Interviewer: The target is a putative histone-like DNA-binding protein from Bacteroidota. The site is a largely hydrophobic surface formed by its helices and strands, with charged residues around the edge.

The target sequence is: MIKYKLKEQVNPTDLAAPNKYIPVKQKQEALTLRDFAKRISRESTVSSMDAMAVLEGLLQIIPDEILNGKIIKLGDFGTFRSTISSETVASPEEFTVSKIRSLNVRFRPSKEFQKQLGGIDYQLVSD

The starting design, a three-helix minibinder of 65 residues, is: SWKEVMKALDELEDAVNSGKYSEKEIRKMLEKVISLAAEQGNSEEAIVLIIVALIFYVIYLKMNQ

Backbone model:
């Protein structure tokens, strides 16, 4: 849930005009990987240590597979894809791996994930 | 907003792909994504975007070993 409060805002083009109110998002606690592991443990039969090990493993495996040119599909969340950017050469004999300038990795959210982002709840809080 | 989170994530993604940024600069961009996502709440969506940002940071580290 997104918490906000109303903040009075002056009209910058007319200082005599009545002030208006605009929502300002309130700062919330930071999440850590450990917090995710604990949540998984509470909602499943997996221990928090096992959940943490799985998360750490994914953080190593997924980048390795992306850098090996694999497409990584994360179900209802999205997809990682890569493309190669390189210098061009006059002939195939001139091409070396050193001419590859970058591997471009992109994450593309799925339609389902984008819908979830649009359905966020808001909560008014006071000072 | 989620738009701010997605913009920050796109900036991190571009920075990792460009190869023009130091680890310190990439870490700062990562922290921005995490902070913005956490400000959206402890939702499943925030968790996913934070993990995606961490994956890009690990990709940066592997590309610059």
């Amino acid at each position: 849930m997104i918490k906000y409060k109303l903040k009075e805002q002056v009209n910058p083009t007319d200082l005599a005009a009545p002030n208006k109110y605009i929502p300002v998002k309130q700062k919330q606690e930071a999440l850590t990987l450990r917090d995710f592991a604990k949540r998984i443990s509470r909602e499943s039969t997996v221990s928090s240590m096992d959940a943490m090990a799985v998360l750490e493993g994914l953080l190593q495996i997924i980048p390795d597979e992306i850098l090996n040119g694999k497409i990584i599909k994360l179900g209802d969340f999205g997809t990682f894809r890569s493309t190669i950017s390189s210098e061009t050469v006059a002939s195939p004999e001139e091409f070396t791996v050193s001419k590859i300038r970058s591997l471009n990795v992109r994450f593309r959210p799925s339609k389902e994930f984008q819908k979830q982002l649009g359905g966020i709840d808001y909560q008014l809080v006071s000072d | 907003s989620w738009k701010e989170v997605m913009k920050a994530l796109d900036e991190l993604e571009d920075a990792v792909n460009s190869g023009k940024y130091s680890e310190k600069e990439i870490r700062k961009m990562l922290e921005k994504v995490i902070s913005l996502a956490a400000e959206q709440g402890n939702s499943e969506e925030a968790i996913v975007l934070i993990i995606v940002a961490l994956i890009f940071y690990v990709i940066y580290l592997k590309m610059n070993q």

What are the comparisons based on?

Designer: Structures and outcomes alike are computed, with each effect judged from a predicted interface rather than measured. Each mutant is built on the running best and compared with it.

Interviewer: What does Val58Thr do in the binder's third helix?

Designer: Predicted binding is about the same, so valine stays. Both side chains rest against the target's Pro63. Threonine has nearly the shape of valine, which may be all this contact needs.

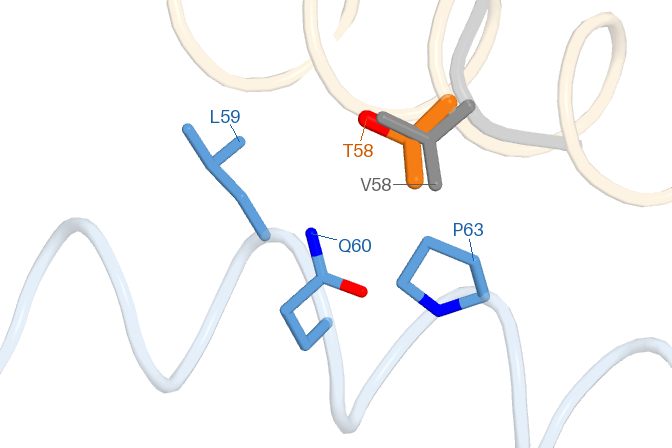
Val58Thr is shown near target Leu59, Gln60 and Pro63, with the old side chain gray, the new one orange and target residues blue. Dashes in these pictures mark polar contacts in a single prediction; some don't hold up in repeat predictions, and the text doesn't count them.

Interviewer: And Ile51Phe, in the same helix?

Designer: It is predicted to strengthen binding, and this mutant becomes the running best. Isoleucine only grazes the target's Phe36, Leu55 and Leu59, whereas phenylalanine settles against target Leu33, Leu55, Leu58 and Leu59. The larger ring probably fills a hydrophobic space that isoleucine leaves open.

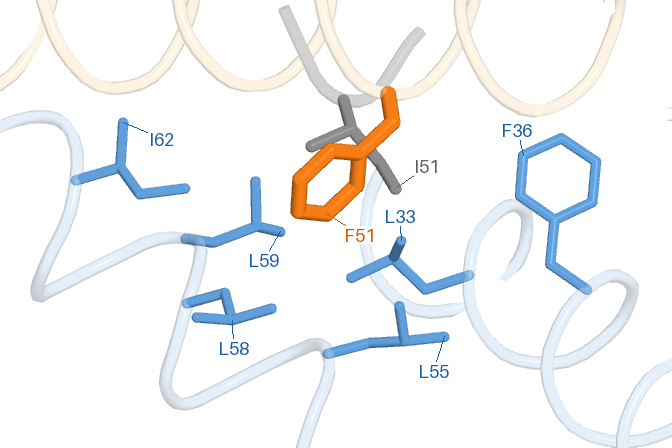
Ile51Phe is shown among target Leu33, Phe36, Leu55, Leu58, Leu59 and Ile62.

Interviewer: What about Asp14Gln/Glu45Tyr/Tyr57Phe?

Designer: Predicted binding hardly changes, and none is kept. Tyr45 retains glutamate's contacts with target Phe113, Gln116 and Leu117 and adds a hydrogen bond to Gln116. However, binder positions 13 and 14 lose their salt bridges to target Arg106, so gains and losses may cancel. Neither residue at binder position 57 makes a lasting target contact.

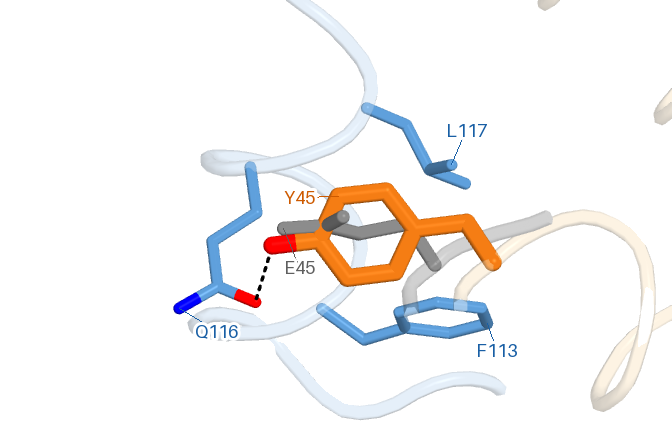
Glu45Tyr is shown beside target Phe113, Gln116 and Leu117.

Interviewer: How does Met6Phe fare in the first helix?

Designer: It leaves predicted binding much as it is, so methionine stays. Both residues touch target Pro109 and Leu117. The ring also reaches target Tyr122, with no evident benefit.

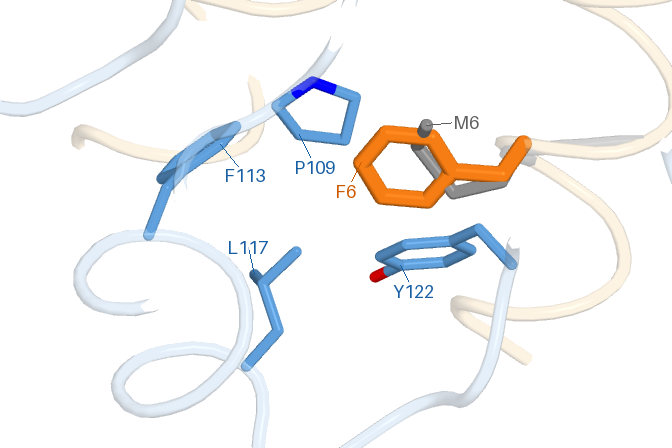
Met6Phe is shown near target Pro109, Phe113, Leu117 and Tyr122, with the old binder overlaid on the new pose.

Interviewer: What happens with Glu13Leu, further along that helix?

Designer: Predicted binding is far weaker, and glutamate stays. Leucine touches target Val105 and Arg106 but cannot form glutamate's salt bridge to that arginine. The binder's Phe56 also loses contact with both residues. The bridge alone is an unlikely explanation, since the preceding triple mutant loses it at no net cost.

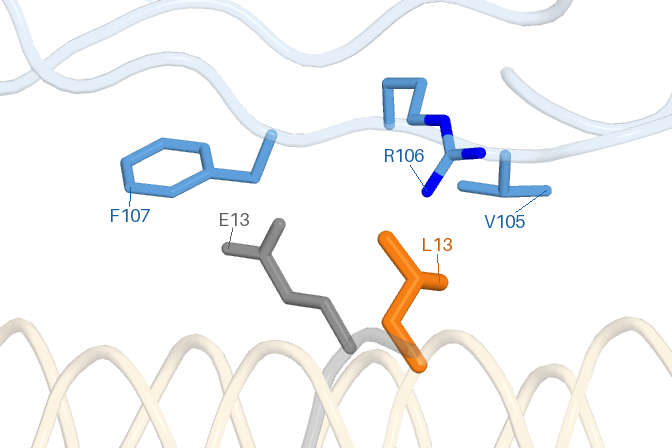
Glu13Leu is shown with target Val105, Arg106 and Phe107.

Interviewer: And Arg27Lys, in the second helix?

Designer: There is no real change in predicted binding, so it is set aside. The mutation preserves the positive charge, and neither side chain engages the target consistently.

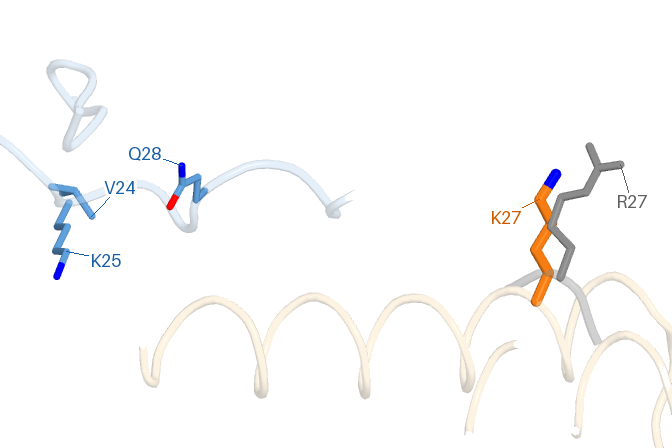
Arg27Lys is shown with target Val24, Lys25 and Gln28.

Interviewer: What does Val52Ala do in the middle of the third helix?

Designer: It is predicted to weaken binding, so valine remains. Alanine still meets target Phe80 and Phe107, but with two fewer carbons it probably fills the space beside those rings less snugly. The binder's Met6 also loses touch with target Leu117.

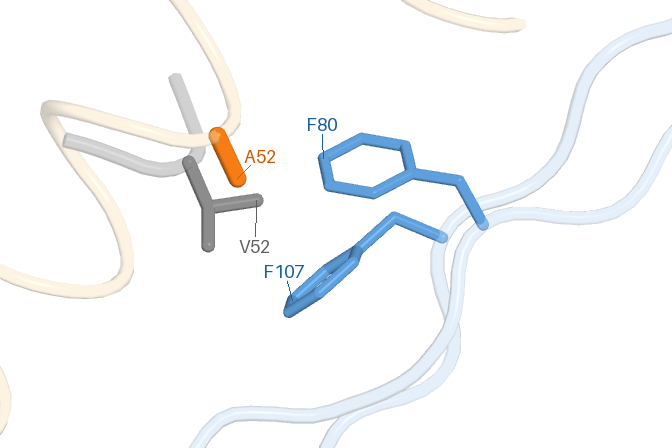
Val52Ala is shown beside target Phe80 and Phe107.

Interviewer: How about Asp14Leu in the first helix?

Designer: Predicted binding stays level, and aspartate is retained. Leucine gives up the salt bridge to target Arg106 and finds no replacement. The binder's Glu13 switches its own bridge from target Arg106 to Arg108 and hydrogen-bonds to the backbone of target Phe107, which may compensate.

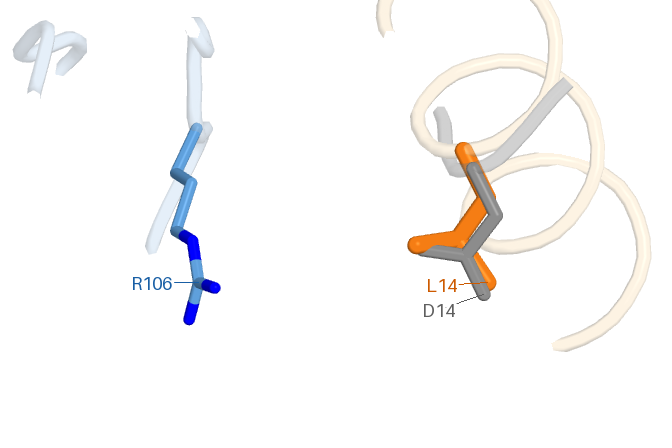
Asp14Leu is shown with target Arg106.

Interviewer: What comes of Val48Leu/Ile55Val/Phe56Gln, all in the third helix?

Designer: Together they are predicted to weaken binding, and they are dropped. Leu48 still meets target Phe77 and Phe113, and Val55 still meets target Ile62, Pro63 and Phe80. Gln56 trades the ring's contacts with target Phe80, Val105, Arg106 and Phe107 for a hydrogen bond to the Val105 backbone. Lost hydrophobic contact is a plausible cause, but no single mutation can be blamed.

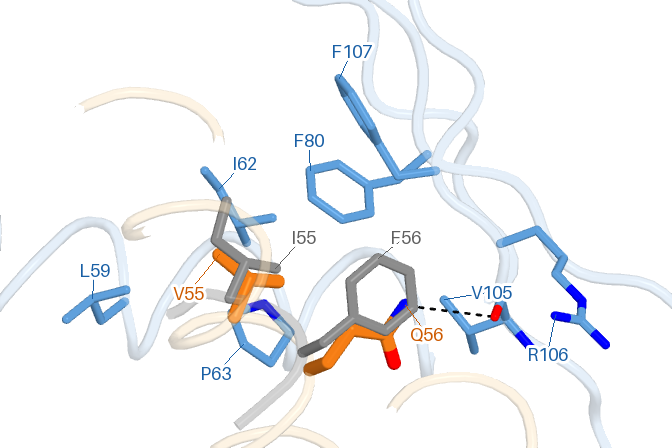
Ile55Val/Phe56Gln is shown with target Leu59, Ile62, Pro63, Phe80, Val105, Arg106 and Phe107.

Interviewer: And Val48Tyr by itself?

Designer: Predicted binding is weaker, so valine stays. Tyrosine lies against the same target rings, Phe77 and Phe113, but binder Glu44 loses contact with target Phe77, and binder Ile59 with target Ile66. A bulky ring with a polar tip may disturb how the helix sits.

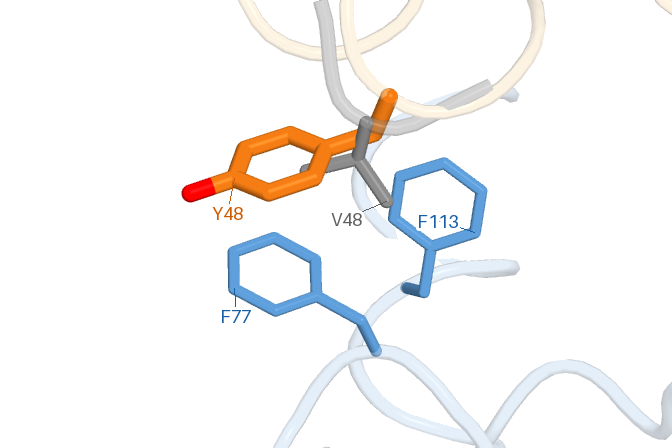
Val48Tyr is shown beside target Phe77 and Phe113.

Interviewer: What about Met6Phe/Ala38Ser/Ile47Phe, with one mutation in each helix?

Designer: Predicted binding is stronger, and all three enter the running best. Where Ala38 has no stable contact, serine touches the target's loop at Ala30 and Leu31 and hydrogen-bonds to the Leu31 backbone. Phe47 lies against target Leu31, Asp35 and Phe36, where isoleucine meets Phe36 and Arg39. Phe6 adds target Phe113 to methionine's contacts. Since Met6Phe alone is neutral, the gain may arise around target Leu31, though the contributions cannot be separated.

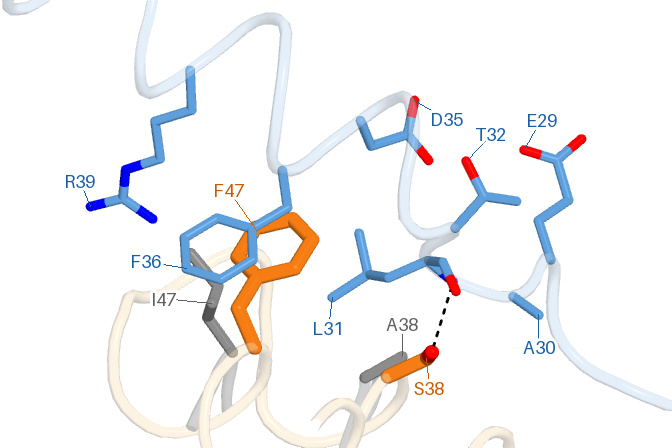
Ala38Ser/Ile47Phe is shown near target Ala30, Leu31, Asp35, Phe36 and Arg39.

Interviewer: How does Phe56Leu/Ile59Phe/Met63Lys fare, toward the end of the third helix?

Designer: This combination is predicted to strengthen binding and is carried forward. Leu56 keeps target Phe80 and Val105 while giving up Arg106 and Phe107. Phe59 reaches target Ile66, Leu67, Leu103 and Val105, where isoleucine touches Pro63 and Ile66. Lys63 exchanges methionine's contact with target Leu67 for a hydrogen bond to the Leu103 backbone. Moving the ring along the binder may span the target's helix and strand better, but the credit belongs to the whole set.

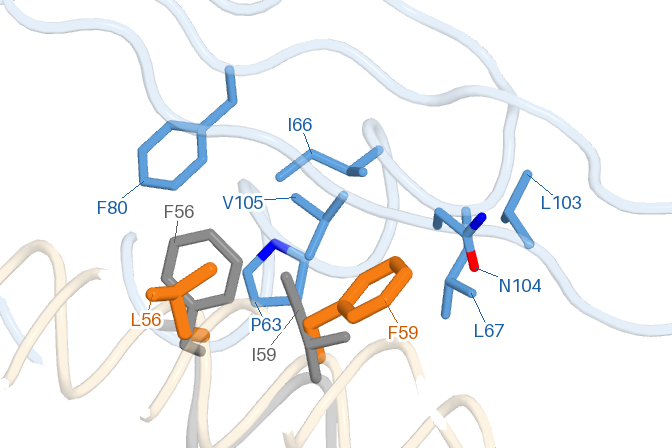
Phe56Leu/Ile59Phe is shown among target Pro63, Ile66, Leu67, Phe80, Leu103, Asn104 and Val105.

Interviewer: What does Asn17Met/Glu39Asn/Ser43Arg do?

Designer: It is predicted to weaken binding greatly and is discarded. Met17, in the first helix, stays against target Asn104 and Val105 but loses asparagine's hydrogen bond to the Val105 backbone. Asn39, in the second, touches target Gln28 in place of a salt bridge to Lys25. Arg43, in the binder's loop, only brushes target Arg39 and Gln116. The lost polar bonds could matter, as could bringing two arginines close together.

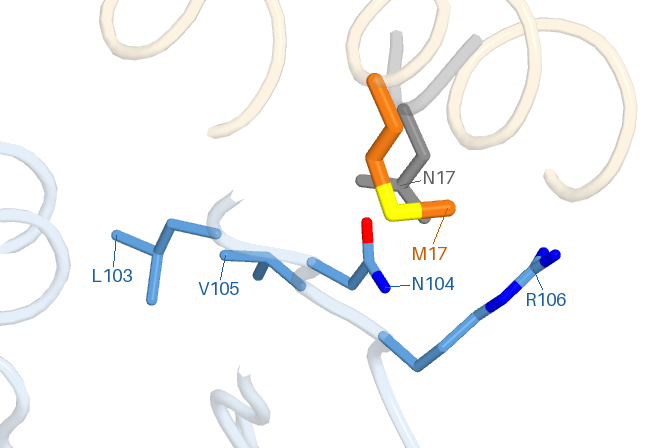
Asn17Met is shown with target Leu103, Asn104, Val105 and Arg106.

Interviewer: And Glu39Leu/Ile55Leu/Lys62Arg?

Designer: Predicted binding is weaker, so the running best stands. Leu39 touches target Lys25 without the salt bridge. Leu55 keeps isoleucine's contacts and adds target Leu59. Arg62 preserves lysine's bonding to target Gln60 and Asp64 but no longer rests on Pro63. Both mutants that remove Glu39 fare worse, which suggests its charge helps, although neither isolates it.

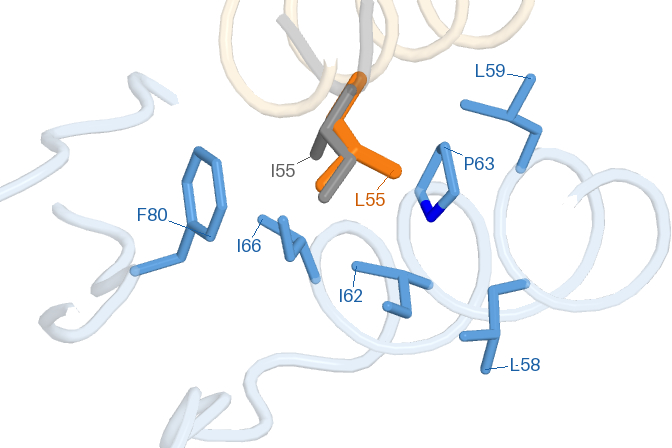
Ile55Leu is shown among target Leu58, Leu59, Ile62, Pro63, Ile66 and Phe80.

Interviewer: What happens with Asn42Pro/Ser43Asn/Val52Ile?

Designer: Predicted binding is essentially unchanged, and none is adopted. In the binder's loop, Pro42 loses asparagine's contact with target Leu31, while its backbone hydrogen-bonds to target Arg39. Asn43, like serine, only skims that arginine. Ile52 keeps target Phe80 and Phe107, so there seems to be room for an extra carbon.

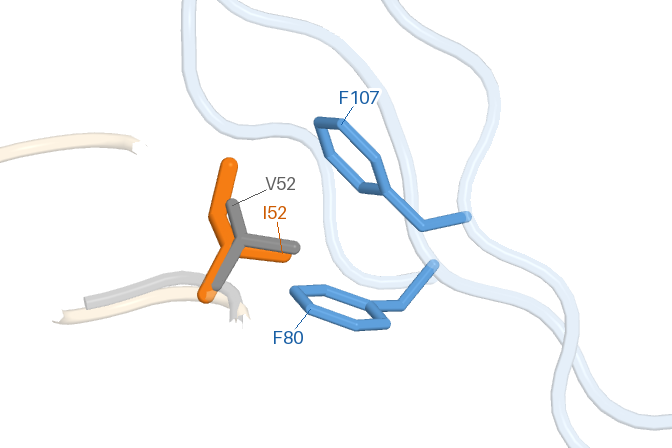
Val52Ile is shown beside target Phe80 and Phe107.

Interviewer: How about Glu13Ile?

Designer: It makes little difference to predicted binding, and glutamate stays. In this running best, Glu13 touches target Val105 and Arg106 and hydrogen-bonds to the Phe107 backbone, with no salt bridge. Isoleucine loses that bond and scarcely reaches Val105 and Phe107. The surrounding binder differs from the one carrying Glu13Leu, notably at position 56, but the contacts don't settle why the outcomes differ so much.

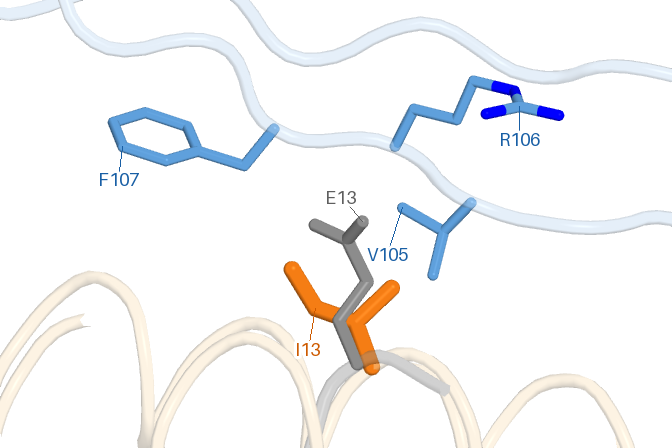
Glu13Ile is shown with target Val105, Arg106 and Phe107.

Interviewer: And Ser38Thr, in the second helix?

Designer: Predicted binding holds steady, so serine remains. Threonine makes the same contacts with target Ala30 and Leu31, including the backbone hydrogen bond. Both residues offer a hydroxyl, and the extra methyl appears to add nothing.

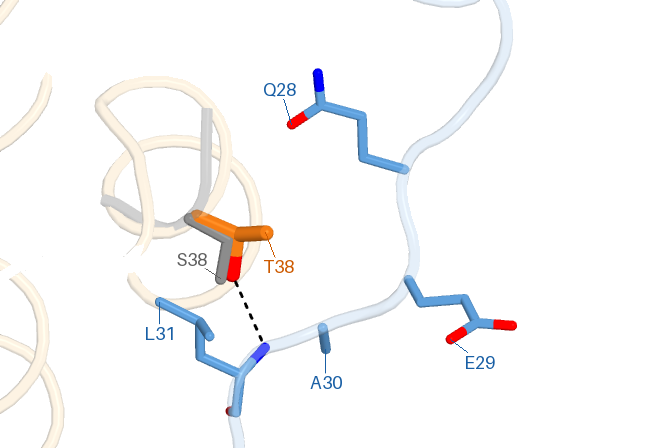
Ser38Thr is shown near target Gln28, Glu29, Ala30 and Leu31.

Interviewer: What comes of Ser43Asn/Glu45Pro/Val58Thr?

Designer: Predicted binding is about the same, and the mutations are not kept. Asn43 remains at the fringe of target Arg39, and Thr58 stays on target Pro63. Pro45 keeps target Phe113 and Leu117 and adds Gln116. Proline often disrupts helices, but it is probably tolerated here because it sits near the start of one.

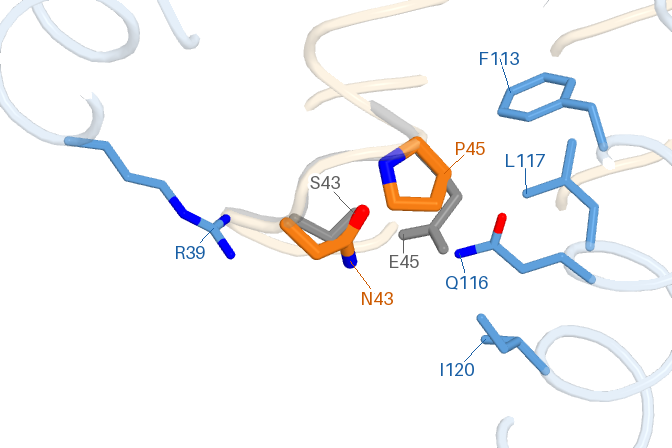
Ser43Asn/Glu45Pro is shown with target Arg39, Phe113, Gln116, Leu117 and Ile120.

Interviewer: Which design is best overall?

Designer: The one carrying Met6Phe/Ala38Ser/Ile47Phe/Ile51Phe/Phe56Leu/Ile59Phe/Met63Lys. Its predicted binding is far stronger than the starting design's, and its interface is modelled with confidence.

Its sequence is: SWKEVFKALDELEDAVNSGKYSEKEIRKMLEKVISLASEQGNSEEAFVLIFVALILYVFYLKKNQ

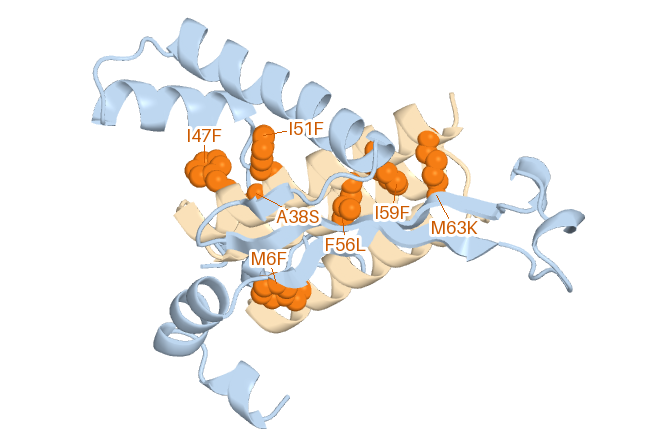
The final complex is shown with the target pale blue, the binder pale orange and side chains that differ from the start as orange spheres.

Interviewer: So what does this target want from a binder?

Designer: The predictions favor a hydrophobic third helix with side chains sized to each spot. The clearest case is Phe51, against the target's cluster of leucines. Binder Phe47 and Phe59 are favored within their combinations, the latter alongside Leu56 and Lys63. Compact branched residues suit binder positions 48 and 52, which face target phenylalanines, and Ile55 continues that surface.

Around this core, the favored design makes polar bonds: Asn17 to the backbone of target Val105, serine at 38 to the backbone of target Leu31, Glu39 to target Lys25, and Lys62 to target Asp64. Their individual worth is uncertain, though threonine serves equally at 38. Binder positions 14, 27, 45 and 58 accept the substitutions tried.

The predictions argue against alanine at binder position 52, tyrosine at 48 and leucine at 13. They also disfavor combinations that make position 56 polar or strip the polar bonds from positions 17 and 39.